The target was mouse SUMO-conjugating enzyme UBC9.

Target sequence: SGIALSRLAQERKAWRKDHPFGFVAVPTKNPDGTMNLMNWECAIPGKKGTPWEGGLFKLRMLFKDDYPSSPPKCKFEPPLFHPNVYPSGTVCLSILEEDKDWRPAITIKQILLGIQELLNEPNIQDPAQAEAYTIYCQNRVEYEKRVRAQAKKFAPS

Starting binder sequence: ETEEQRDKKLLAAFLKFRKESKNKELRKRAYKVINLLDLILIVMNELAQAEGEMADSFKRSIKRYQRQLKRAIVLFKKEFKKQKAKQ

All structures and binding outcomes described here were computed, and none was measured.

On helix 2, I42Y in the binder was predicted to leave binding essentially as it was. Ile42 had rested against the target's Pro104, whereas tyrosine reached Arg7 and Pro68 and hydrogen-bonded to Gln10. The binder's Val43 meanwhile lost touch with target Ile3, so the variant seemed to trade contacts without profit. It was not kept.

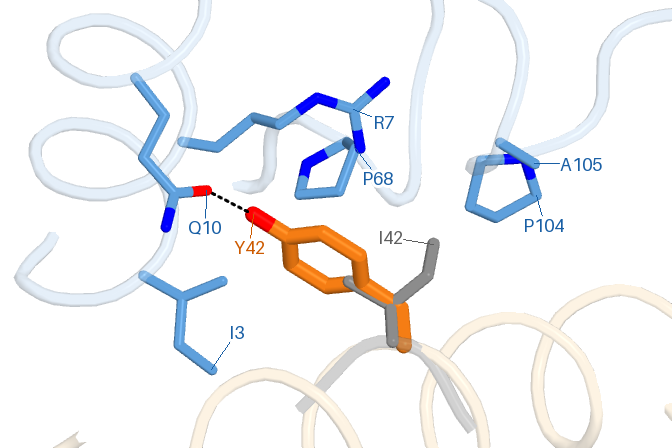
I42Y, with the old side chain in gray, the new in orange, and target residues including Arg7, Gln10, Pro68 and Pro104 in blue. Only one of the repeated predictions is pictured each time, with dashes for its possible hydrogen bonds; only those that persist from model to model count as bonds in the text.

The predicted outcome of Q68K was no real change in binding. Neither glutamine nor lysine at this helix 3 position made lasting contact with the target, and the starting design remained the running best.

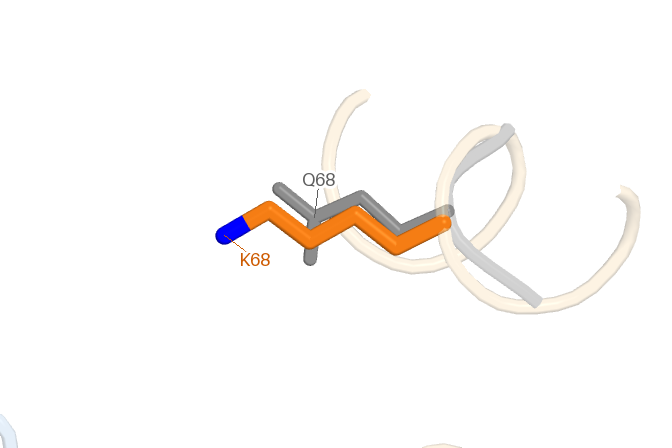
Q68K, with no target residue near enough to draw.

With Y65N in place, the running best was roughly matched in modelled binding. Tyr65 on helix 3 had lain against target Ile3, a contact the shorter asparagine gave up. The binder's Tyr31 gained contacts along the target loop from Lys100 to Trp102, which may have compensated. The tyrosine was retained.

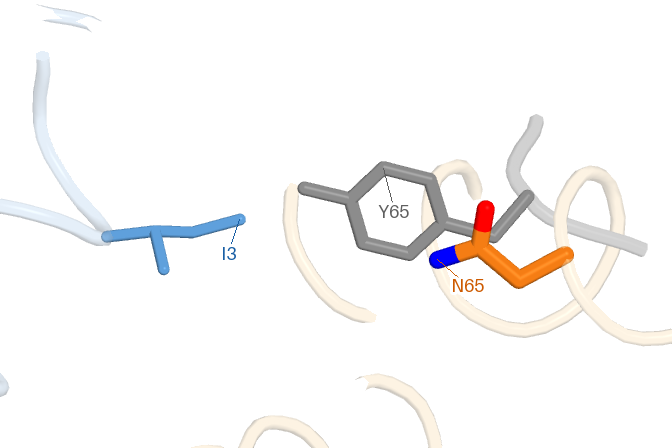
Y65N beside the target's Ile3.

On helix 2, V43W in the binder was predicted to weaken binding severely. Valine had fitted against target Ile3, but the tryptophan variant could not be placed reliably on the target and was dropped. The large indole probably found no room in a space suited to a small branched side chain.

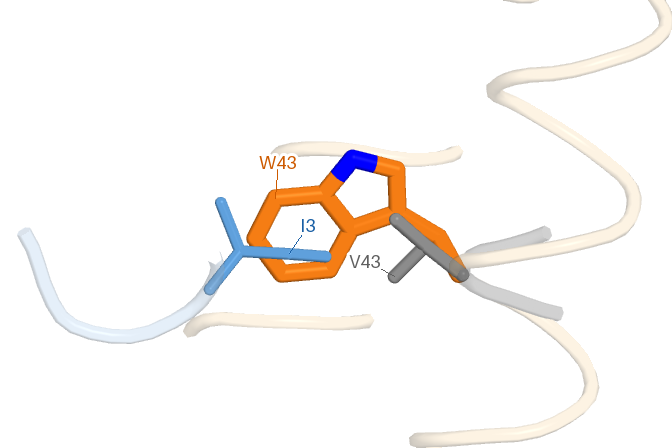
V43W and the target's Ile3.

The computed outcome of G52D was a gain in binding, and this variant became the running best. Neither residue at this helix 3 position engaged the target, so contacts did not explain the gain. Replacing a flexible glycine may have steadied the helix.

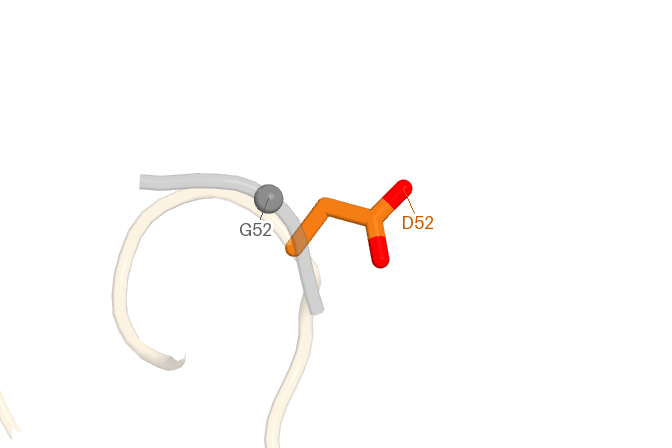
G52D, with no target residue within drawing range.

When D38W was introduced, the running best remained by far the better predicted binder. Asp38 on helix 2 had formed a salt bridge with target Arg103 and sat against Pro104. With tryptophan, no dependable binding arrangement emerged, plausibly because the mutation both removed the complementary charge and added considerable bulk.

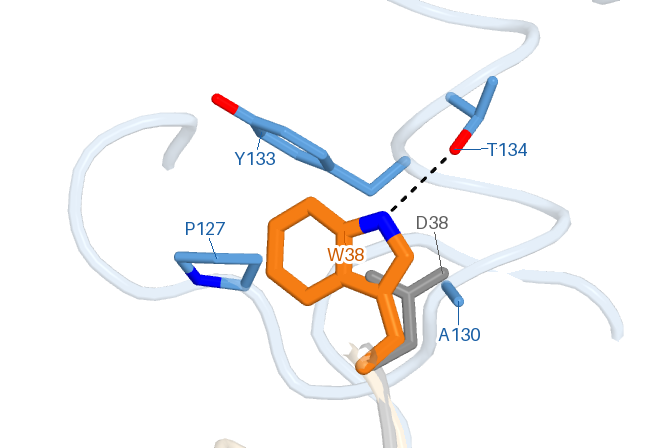
D38W, with the old binder laid onto the new pose and target Pro127, Ala130, Tyr133 and Thr134 drawn.

On helices 2 and 3 respectively, Q49N and A72E in the binder were together predicted to strengthen binding, and both were carried forward. Neither position touched the target steadily, before or after. Elsewhere, the binder's Tyr31 gained hydrogen bonds to the backbone of target Glu98 and Trp102, while its Arg18 and Asn35 lost theirs to the backbone of Asp99 and Ser69. The benefit appeared indirect and could not be assigned to either mutation.

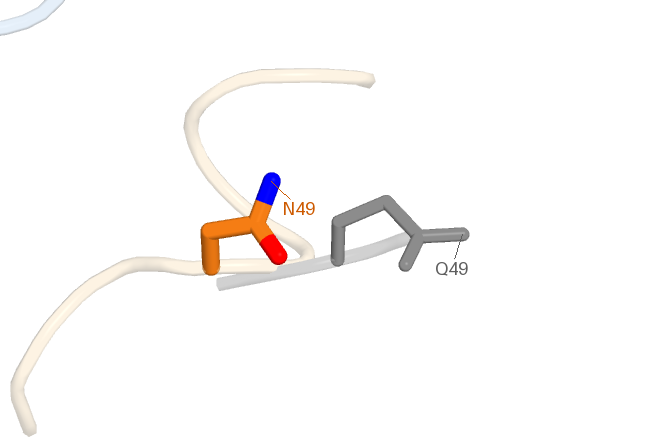
Q49N, with no target residue close enough to show.

The outcome of I42N with E46H was no appreciable change in predicted binding. Asn42 exchanged isoleucine's nonpolar contacts with target Pro68 and Pro104 for a hydrogen bond to Arg7. One turn along helix 2, His46 gave up glutamate's hydrogen bond to target Ser6 but lay across Ser6, Arg7 and Gln10 and bonded to the Arg7 backbone. Gains and losses may have cancelled, and the pair was set aside.

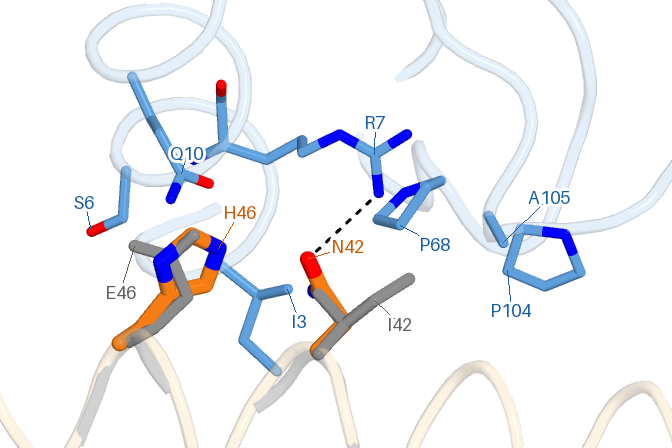
I42N and E46H among target Ser6, Arg7, Gln10, Pro68 and Pro104.

Once Y31W and L39I were made, both on helix 2, the running best was still expected to be the better binder. Tryptophan kept the hydrogen bond to the backbone of target Trp102 but only leaned on Glu98, where tyrosine had made another. Ile39 met the same target residues as leucine: Pro68, Ser69 and Pro104. The lost bond was one possible cause, although neither mutation was tested alone.

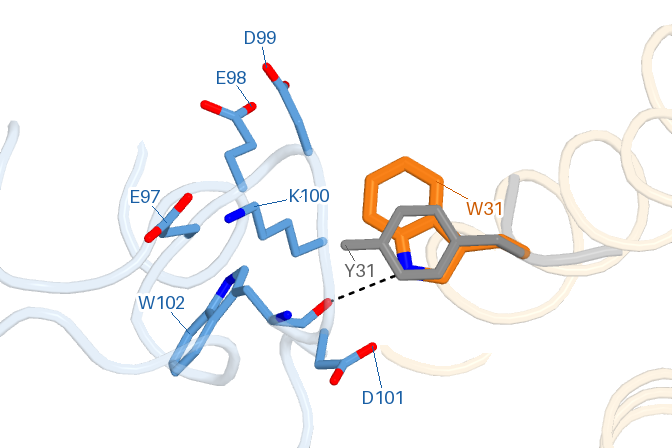
Y31W beside the target loop from Glu97 to Trp102.

In a loop of the binder, S21T was predicted to weaken binding and was discarded. Neither serine nor threonine held a contact with the target. Elsewhere, the binder's Tyr31 left target Lys100 and its Asp38 met Ala105, shifts that offered no clear explanation.

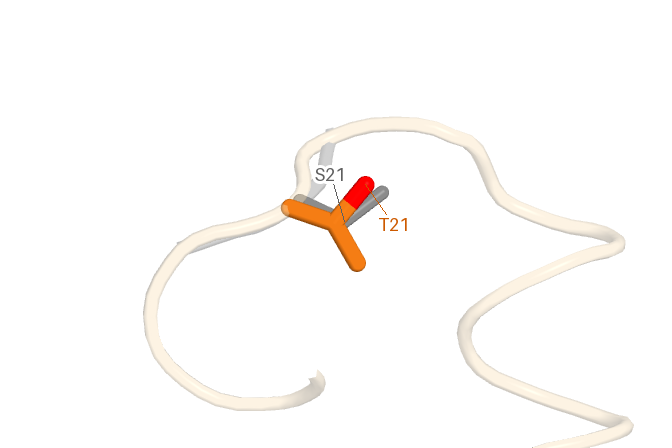
S21T, with no target residue near enough to appear.

The modelled outcome of E46L was a large gain in binding, making this variant the running best. Glutamate had touched and hydrogen-bonded to target Ser6, whereas leucine lay against both Ser6 and Arg7. Its binder neighbours gained too, with Ile42 reaching Arg7 and Asn45 hydrogen-bonding to Gln10. Even polar residues offer nonpolar surface, such as the methylene groups of arginine, and leucine probably covered that surface without the cost of stripping water from a carboxylate.

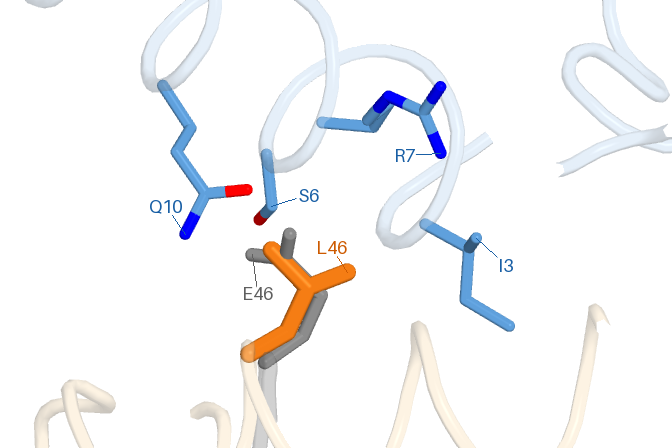
E46L against target Ile3, Ser6, Arg7 and Gln10.

With K28R added, the running best was about equalled in predicted binding and stayed in place. The mutation preserved a positive charge on helix 2, where neither side chain had a steady target partner. Nearby, the binder's Tyr31 moved a hydrogen bond from the backbone of target Glu98 to that of Asp99.

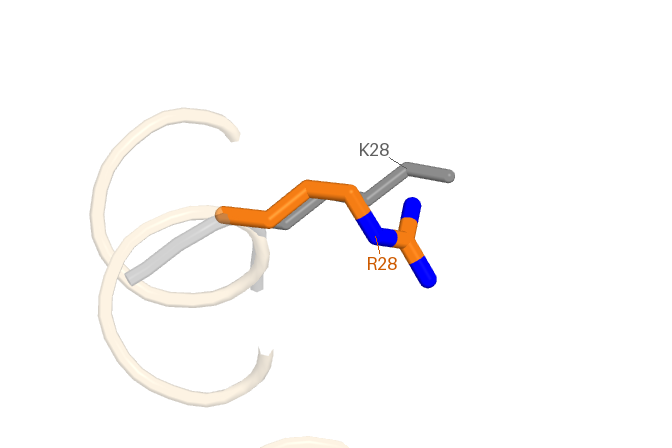
K28R, with no target residue close enough to draw.

Along helix 2, D38E and L46N in the binder were predicted to weaken binding greatly, and neither was kept. Glu38 preserved the salt bridge to target Arg103 and added a hydrogen bond to the Ala105 backbone. Asn46 bonded to target Gln10 but surrendered leucine's contacts with Ser6 and Arg7, and the binder's Ile42 and Asn45 lost their hold on that helix. This pointed toward position 46, though a penalty from the longer acid at 38 could not be excluded.

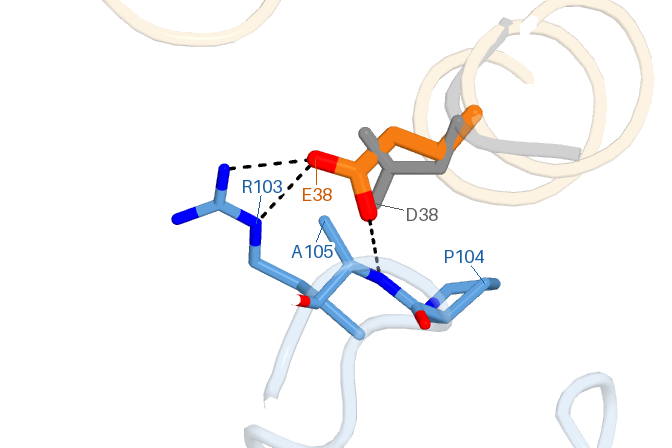
D38E with target Arg103, Pro104 and Ala105.

The expected outcome of V43I was much the same binding, so valine stayed. Both side chains rested on target Ile3. The site apparently had room for an extra methylene group, in contrast to tryptophan's rings, but offered no reward for it.

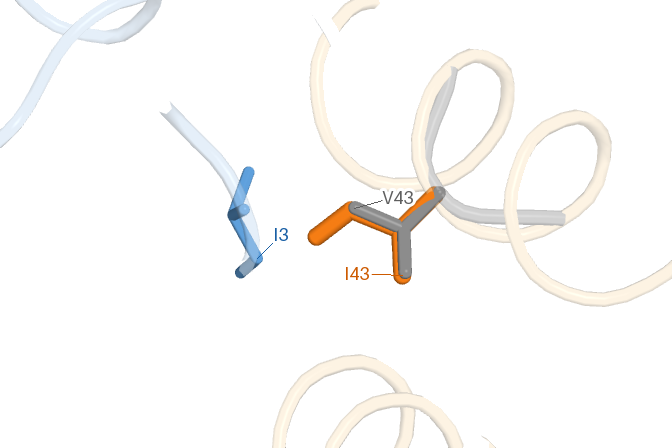
V43I next to the target's Ile3.

When L46A was made, the running best remained the better binder in the prediction. Alanine only grazed target Ser6 and fell short of Arg7, while the binder's Ile42 and Asn45 lost their respective contacts with Arg7 and Gln10. Nonpolar character seemed insufficient without the length to reach the target helix.

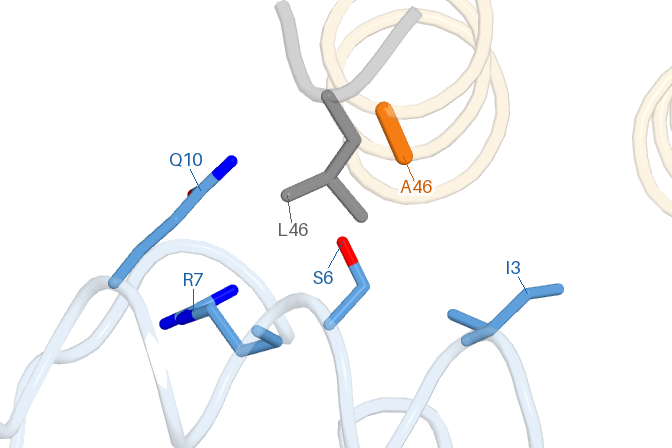
L46A facing target Ile3, Ser6, Arg7 and Gln10.

Within helix 2, Y31N and L46F in the binder were computed to weaken binding and were not adopted. Asn31 hydrogen-bonded to the backbone of target Lys100, replacing tyrosine's bonds to Glu98 and Trp102. Phe46 still met target Ser6 and Arg7, but the binder's Ile42 parted from Arg7 and its Met54 from Gly2. Either mutation could have contributed.

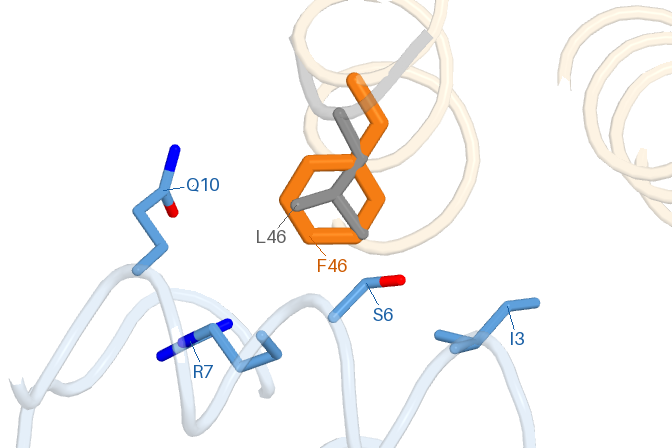
L46F in the paired variant, with target Ile3, Ser6, Arg7 and Gln10.

The predicted outcome of L46F alone was also a loss of binding, so leucine was retained. Phenylalanine touched target Ser6 and Arg7 as leucine had, yet the binder's Ile42 and Met54 again lost Arg7 and Gly2. The rigid ring may have kept its own contacts at the expense of the surrounding fit.

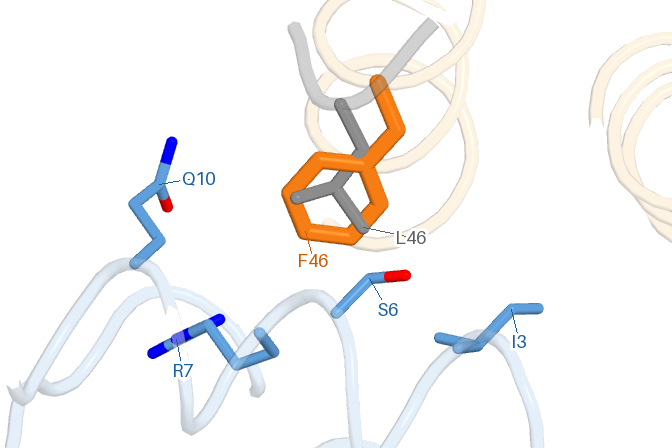
L46F alone, with target Ile3, Ser6, Arg7 and Gln10.

The best design overall carried Q49N, G52D, A72E and E46L. It was predicted to bind far better than the starting design, with a confidently modelled interface.

Final binder sequence: ETEEQRDKKLLAAFLKFRKESKNKELRKRAYKVINLLDLILIVMNLLANAEDEMADSFKRSIKRYQRQLKREIVLFKKEFKKQKAKQ

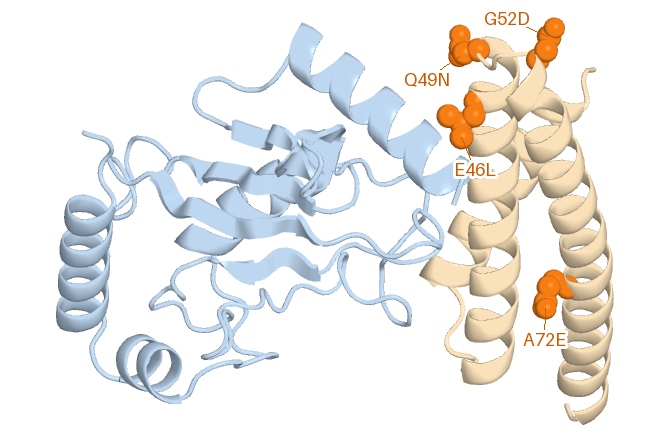
The whole final complex, with the target pale blue, the binder pale orange and the side chains that differ from the start as orange spheres.

The predictions favored a binder whose helix 2 spanned the target's N-terminal helix and its loop from Glu98 to Ala105. Facing the target helix, they preferred a medium-sized aliphatic side chain at binder position 46, where leucine covered Ser6 and Arg7 and outperformed glutamate, alanine and phenylalanine. Position 43 suited valine or isoleucine against target Ile3, which the binder's Phe58 and Tyr65 also touched. Positions 42 and 65 were more forgiving in the variants tried.

Facing the loop, the favored design kept Asp38 paired with target Arg103, and Tyr31 hydrogen-bonded to the target backbone. Every variant that replaced either fared worse, although only D38W was tested singly. Away from the interface, the predictions favored Asp52, Asn49 together with Glu72, and serine over threonine at 21, for reasons the contacts left open. The changes they most strongly disfavored were tryptophan at 38 or 43 and the combination of Glu38 with Asn46.